Scientist: The target is the hydrogenase maturation peptidase HycI from Chloroflexota.

Target sequence: MTGCNRQMSRTIVLGIGNQLGGDDAAGIRLVDILNRRLHGAKAPCPAQVTAIDAGTAPESYASVIRRHQPDLLLLVDAADMGLPPGALRIIRPEKISLLSFSTHHMPLSMFISYVKDFCGEVVLVGVQPEQTEMGKHISQAVRDSMRKLADAILEGRAVQIAPLE

Starting minibinder: LEELIAEYDSASGVSRFQTTMIPRVTAELARKIKSGDDSAKTRAEKAQNIAYIAMLKTQLKANTPKLKKVSKRLKKAMKENGLN

Predicted structure:
């Protein structure tokens, strides 16, 4: 039972961020990396990963999520977790209000509460920024982490990322 | 046409999110008030819920005319393309 008969998990990745805010663009960078790799791949069973640049308005994609009923919804955003730059952590819903995220204005906890009814699992991954000043480029530490996270996503290992304690 | 369908889908999805979550957060706030829990954590959660409700109502008010405009444009475009 191989190939198309093996049901792969359907994953939607929402990259959340502000293109103009240095490392607050981390989620957007991740989506760019994923889309380049997915469009360049010739896998026999294409990866069941869809990467969406949500910008600062993930609620704009709630209809897409509801329609597709993903097994995993992965949200990726820069989060000040008090860790070294580029650190990746899974953020449990109860910790969301304790952290500062990128420049979006809707609380992620509220969005997660809404979409979890349409998803098998919802996971929020925070990446620790180094710099978020307007007009700055994404730091090397965050760029490296987005490449590492993209690898984990495509290999089905993103849910094994350590939780923020 | 495809772009307009996507714009409608986005705006209608945002409206559904807002109209669903307002009563949900309102009910959550009501339960916290009824509990009588006066802890600092619960007071902070109540204040946060109040702010969320206000934010959602403001966003819904802004999104409603946008959805109406997109709906009109989509209906016109479908008619012009022989669709209904």
């Amino acid at each position: 039972m191989t190939g198309c008969n093996r049901q792969m998990s359907r994953t939607i990745v929402l990259g959340i961020g502000n293109q103009l805010g240095g490392d607050d663009a981390a989620g957007i960078r991740l989506v760019d990396i994923l889309n380049r790799r997915l469009h360049g791949a010739k896998a026999p069973c294409p990866a069941q990963v869809t990467a969406i640049d949500a910008g600062t308005a993930p609620e704009s994609y709630a209809s897409v999520i509801r329609r597709h009923q993903p097994d995993l919804l992965l949200l990726v955003d820069a989060a000040d977790m008090g860790l070294p730059p580029g650190a990746l952590r899974i953020i449990r819903p109860e910790k969301i209000s304790l952290l500062s995220f990128s420049t979006h204005h809707m609380p992620l906890s509220m969005f997660i509460s809404y979409v979890k009814d349409f998803c098998g699992e919802v996971v929020l991954v925070g990446v620790q920024p180094e710099q978020t000043e307007m007009g700055k480029h994404i730091s090397q530490a965050v760029r490296d982490s987005m490449r590492k996270l993209a690898d984990a996503i495509l290999e089905g290992r993103a849910v094994q990322i350590a939780p923020l304690e | 046409l495809e772009e307009l369908i996507a714009e409608y889908d986005s705006a209608s999805g945002v409206s559904r999110f807002q109209t669903t979550m307002i009563p949900r957060v309102t009910a959550e706030l009501a339960r916290k008030i009824k509990s009588g829990d006066d802890s600092a954590k619960t007071r902070a959660e109540k204040a946060q819920n109040i702010a969320y409700i206000a934010m959602l109502k403001t966003q819904l008010k802004a999104n409603t005319p946008k959805l109406k405009k997109v709906s009109k444009r989509l209906k016109k475009a479908m008619k012009e393309n022989g669709l209904n």

Colleague: Every structure and outcome here is a computed prediction, with nothing measured in a lab.

Scientist: Is the binder replacement Lys41Leu worth pursuing?

Colleague: Not for binding, which is predicted to stay about the same. Position 41, on the binder's second helix, makes no steady target contact as lysine or leucine. The starting design remains the current lead.

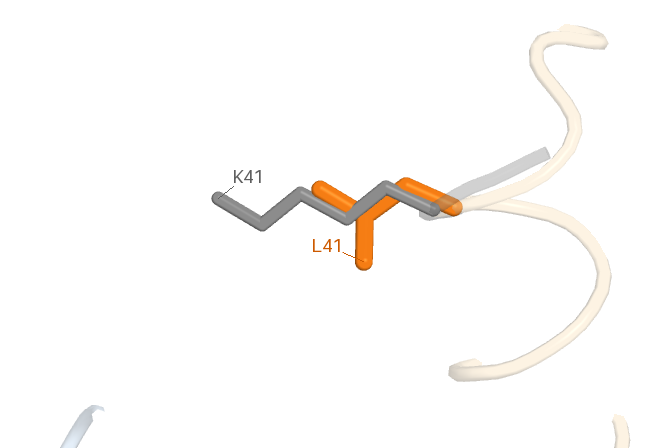
Lys41Leu, with the old side chain gray and the new one orange; target residues, blue in close-ups, are too distant to appear here. Each close-up shows one of several predicted models, with close polar atoms joined by dashes; the text counts only contacts that most of the models share.

Scientist: Should Val14Glu go into affinity maturation?

Colleague: No, it severely undermines predicted binding. Val14, on the binder's first helix, rests against the target's Glu59 and Ser60. With glutamate, the binder cannot be placed reliably, plausibly because the new negative charge repels Glu59.

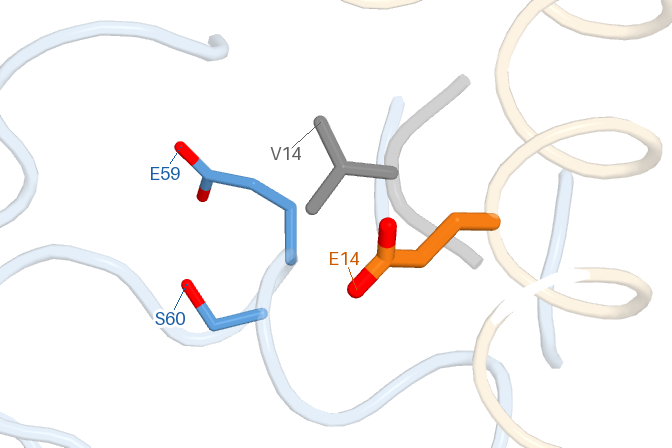
Val14Glu beside the target's Glu59 and Ser60.

Scientist: Before I order Arg24Thr together with Tyr52Leu, does the pair hurt binding?

Colleague: Yes, predicted binding suffers badly. The binder's Arg24 forms a salt bridge with the target's Asp117 and a hydrogen bond to its Ser113 backbone. Tyr52, on the binder's second helix, lies against the target's Pro107 and Met110. The double variant has no dependable bound arrangement, and this design alone cannot divide the blame.

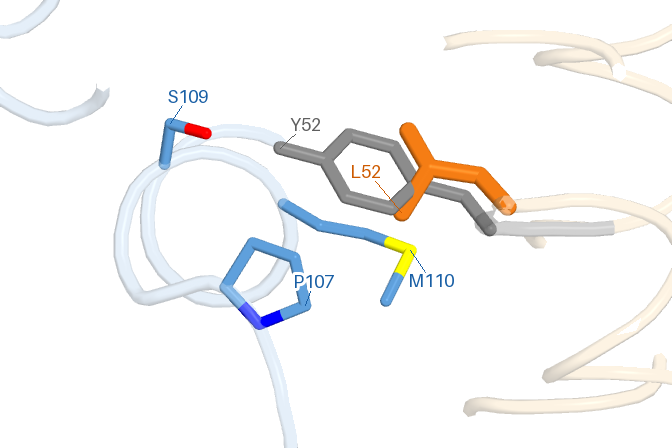
Tyr52Leu with the target's Pro107, Ser109 and Met110.

Scientist: If Phe17Arg were the only difference from the current lead, would binding stay the same?

Colleague: No, it is predicted to fall sharply. Phe17 reaches from the first helix to nestle among the target's Glu59, Met106, Met110, Phe111 and Tyr114. Arginine leaves the docking uncertain, probably because this largely hydrophobic patch suits an aromatic ring far better than a charge.

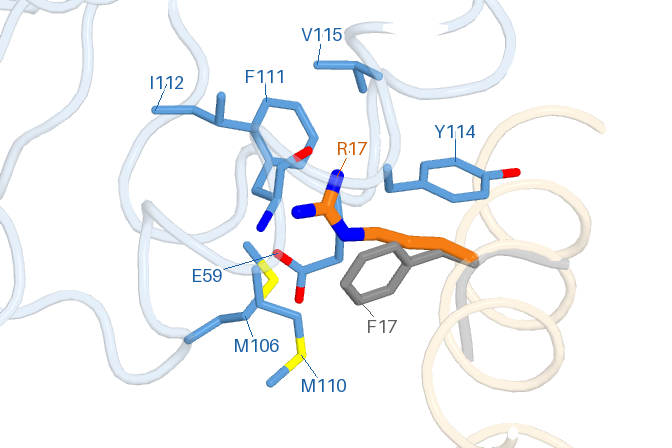
Phe17Arg overlaid on the earlier pose, with the target's Glu59, Met106, Met110, Phe111 and Tyr114.

Scientist: Is Arg24Trp likely to make the binder stickier?

Colleague: No, it is expected to be far less sticky. Tryptophan cannot reproduce arginine's salt bridge from the first helix to the target's Asp117, and no convincing complex emerges. Aromatic bulk seems a poor substitute for that charge.

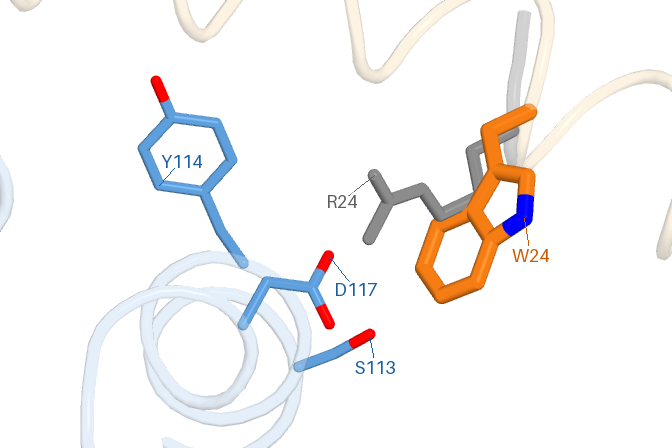
Arg24Trp overlaid on the earlier pose, with the target's Ser113, Tyr114 and Asp117.

Scientist: True or false: Arg24Ala would boost affinity.

Colleague: False; computed affinity drops steeply. Alanine offers neither the salt bridge to the target's Asp117 nor a side-chain hydrogen bond to its Ser113, and the binder's placement becomes unreliable. Since small and large replacements both fail, losing arginine's interactions is a likelier cause than crowding.

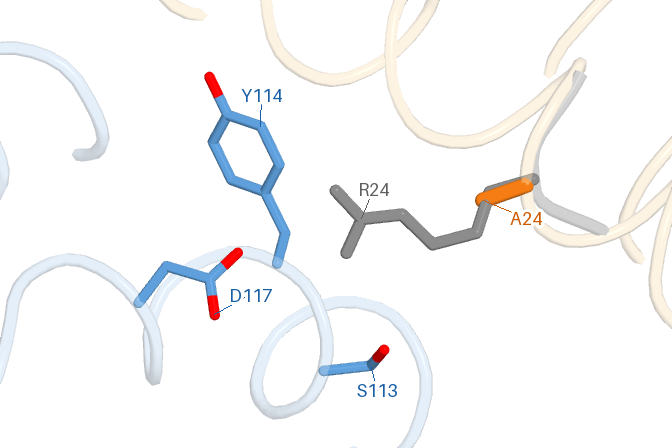
Arg24Ala overlaid on the earlier pose, with the target's Ser113, Tyr114 and Asp117.

Scientist: Is Asp9Gln worth pursuing?

Colleague: No, it is predicted to bind far worse. Asp9, on the first helix, makes a backbone hydrogen bond to the target's Ser63 and a salt bridge with its Arg67. Glutamine yields no trustworthy pose, perhaps because it is both uncharged and longer.

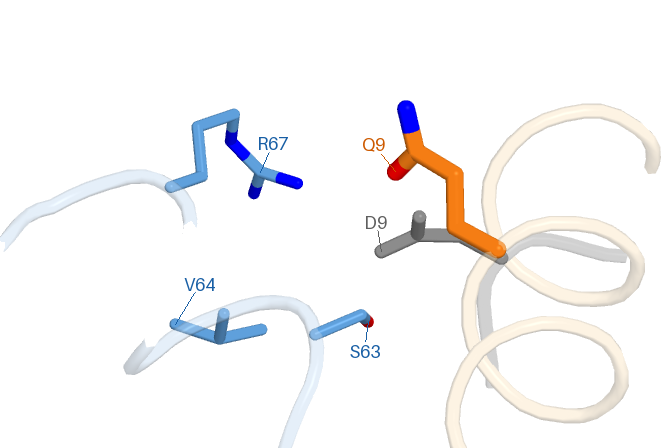
Asp9Gln near the target's Ser63, Val64 and Arg67.

Scientist: Should Gln18Tyr plus Lys41Leu go into affinity maturation?

Colleague: Yes, the pair boosts predicted binding, and both enter the current lead. The binder's Gln18 has no steady target contact, whereas tyrosine at this first-helix position grazes the target's Glu59. The binder's Leu41 still lacks a steady contact and is neutral by itself. That points to the tyrosine, though it is not assessed alone and so light a touch explains little.

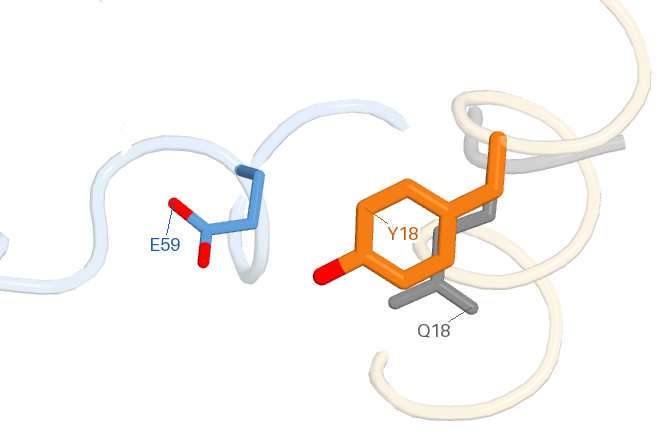
Gln18Tyr near the target's Glu59.

Scientist: Before Arg16Pro goes on the order sheet, does it hurt binding?

Colleague: Yes, modelled binding suffers greatly. The binder's Arg16 leans against the target's Arg66 despite their like charges. Proline removes that repulsion, yet the complex becomes ill defined. Lacking a backbone amide hydrogen, it probably disrupts the first helix, which carries most of the interface.

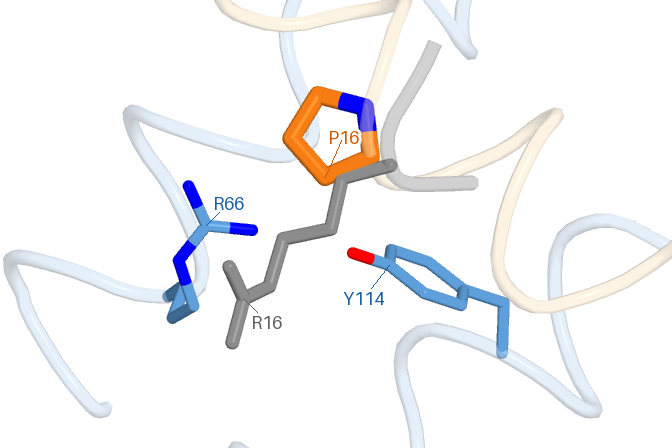
Arg16Pro with the target's Arg66 and Tyr114.

Scientist: With Tyr52Asp as the only difference from the current lead, would binding stay the same?

Colleague: No, it is predicted to increase, and this design becomes the current lead. Tyrosine touches the target's Pro107 and Met110, while aspartate keeps only Met110. The ring appears dispensable, but these contacts do not explain the gain.

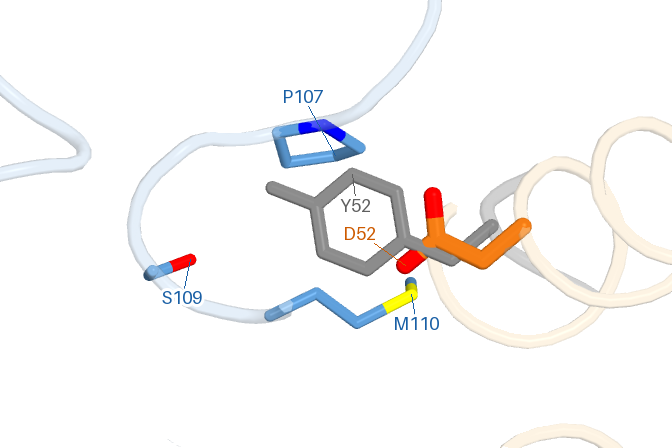
Tyr52Asp with the target's Pro107, Ser109 and Met110.

Scientist: Is Phe17Lys likely to make the binder stickier?

Colleague: No, the prediction is much weaker binding. The ring that fits against the target's Met106, Met110, Phe111 and Tyr114 is gone, and no reliable docking remains. As with arginine, burying a charge probably costs more than the target's nearby Glu59 can repay.

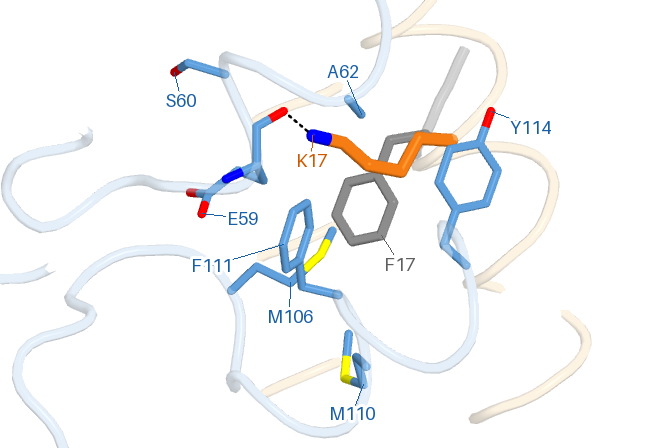
Phe17Lys among the target's Glu59, Met106, Met110, Phe111 and Tyr114.

Scientist: True or false: Gln59Thr in the binder would raise affinity.

Colleague: False; predicted affinity goes down. The binder's Gln59, on the second helix, just brushes His105 in a target loop. Threonine loses that touch, possibly because it is shorter, and its branching near the backbone also suits helices less well.

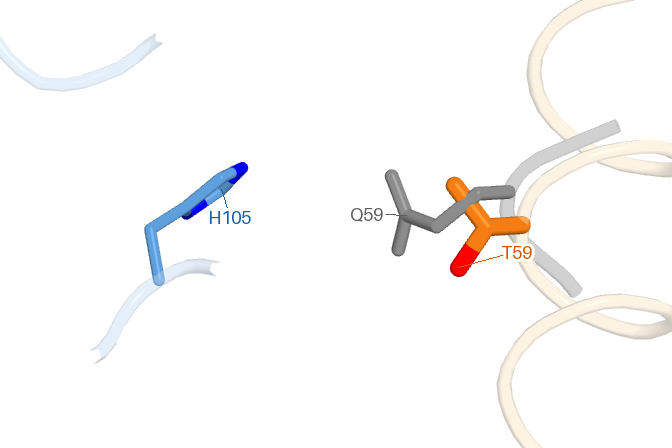
Gln59Thr near the target's His105.

Scientist: Is Asp9Ser worth pursuing?

Colleague: No, it is predicted to bind worse. Serine keeps the hydrogen bonding to the target's Ser63, and the binder's Val14 gains contact with the target's Ser60. However, the salt bridge to the target's Arg67 becomes an ordinary hydrogen bond. Together with the glutamine result, this suggests the negative charge matters.

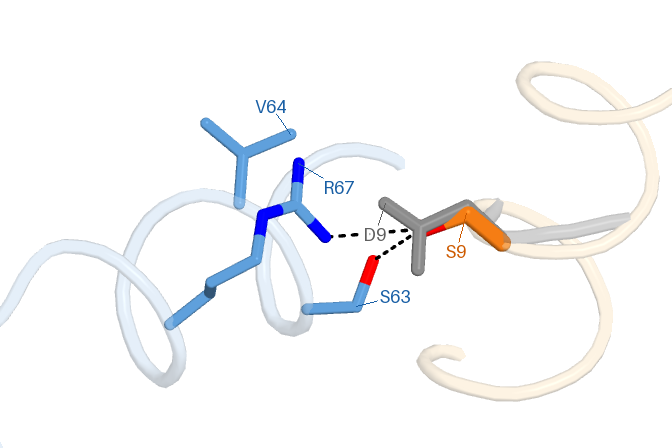
Asp9Ser near the target's Ser63, Val64 and Arg67.

Scientist: Should the binder's Gln59Leu go into affinity maturation?

Colleague: Yes, it improves computed binding and joins the current lead. Leucine keeps the light touch on the target's His105 and adds one on its Met106, while the binder's Val25 now settles against the target's Met110. A helix-friendly hydrophobic side chain with more reach than threonine may suit the edge of this nonpolar patch.

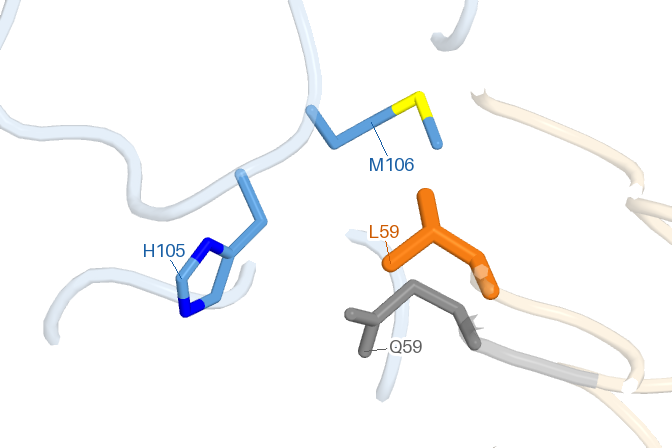
Gln59Leu beside the target's His105 and Met106.

Scientist: Before I order Ile50Lys, does it hurt binding?

Colleague: No, it is predicted to be essentially neutral, so the current lead keeps isoleucine. Neither side chain at this second-helix position steadily engages the target, which may be why the charge is tolerated.

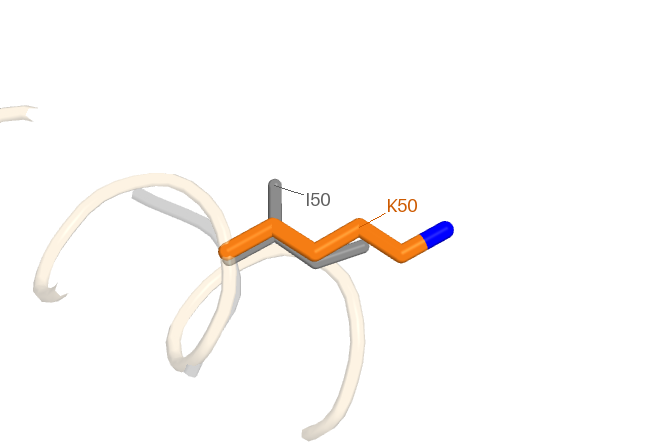
Ile50Lys, with no target residue close enough to draw.

Scientist: If only Val14Asn differed from the current lead, would binding hold level?

Colleague: No, it is predicted to decrease drastically. Valine sits against the target's Glu59, while asparagine makes no lasting contact. The binder's Asp9 and Gly13 lose their backbone hydrogen bonds to the target's Ser63, and the binder's Ser10 loses its bond to the target's Ser60 backbone.

Elsewhere, the binder's Arg24 gains a hydrogen bond to the target's Ser113 backbone, and the binder's Met55 meets the target's Met110, without making up the loss. Since neutral asparagine fails as glutamate does, repulsion is unlikely to be the whole story. Valine's compact nonpolar shape probably seats this stretch of helix.

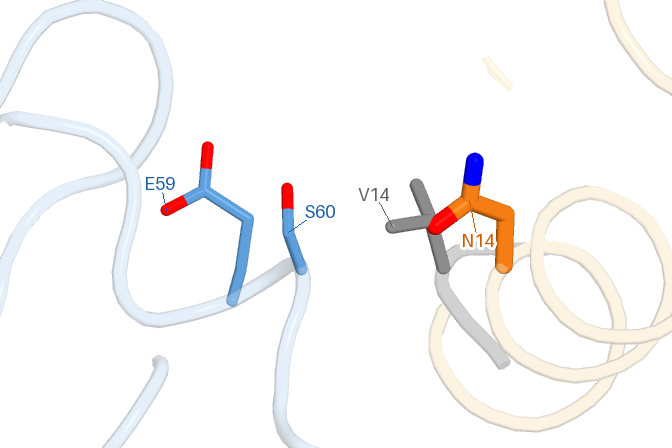
Val14Asn beside the target's Glu59 and Ser60.

Scientist: Is Ala11Lys likely to make the binder stickier?

Colleague: No, expected binding is about unchanged, and alanine stays. Although position 11 lies on the first helix, neither residue there keeps contact with the target.

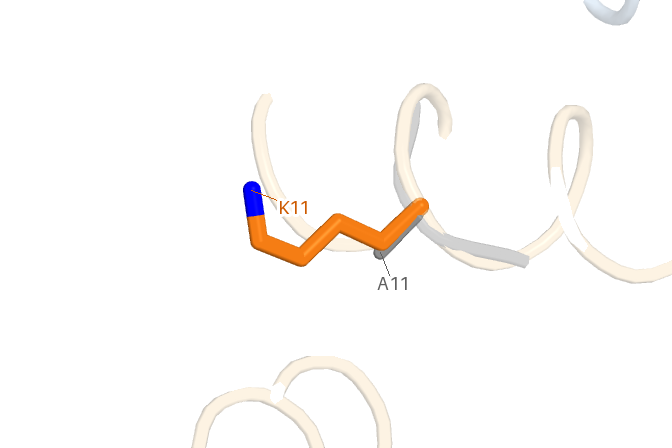
Ala11Lys, with no target residue close enough to draw.

Scientist: Which design is best overall?

Colleague: The one carrying Gln18Tyr, Lys41Leu, Tyr52Asp and Gln59Leu. It is predicted to bind far better than the start, with a confidently modelled interface.

Final sequence: LEELIAEYDSASGVSRFYTTMIPRVTAELARKIKSGDDSALTRAEKAQNIADIAMLKTLLKANTPKLKKVSKRLKKAMKENGLN

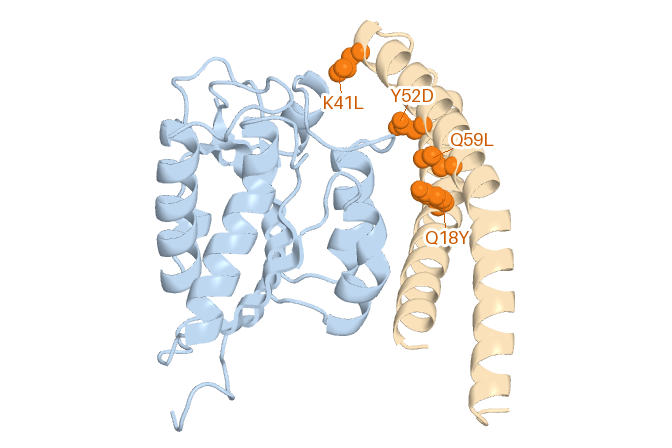
The final complex, with the target pale blue, the binder pale orange and the side chains that differ from the start as orange spheres.

Scientist: What does this target want from a binder?

Colleague: The predictions favor a hydrophobic center flanked by salt bridges. On the binder, that means aromatic Phe17 in the target's patch around Met110 and Tyr114, compact nonpolar Val14 against the target's Glu59, negative Asp9 facing the target's Arg67, and positive Arg24 facing its Asp117. The binder's Thr20, Met21, Val25, Met55 and Leu56 add packing, and its Ser10 and Gly13 add hydrogen bonds, though none of these is varied.

Around that center, the predictions favor leucine at binder position 59, aspartate over tyrosine at 52, and probably tyrosine at 18, which ends up against the target's Met106. They disfavor a positive charge at binder position 17, polar side chains at 14, proline at 16, threonine at 59, and losing the charge at 9 or 24.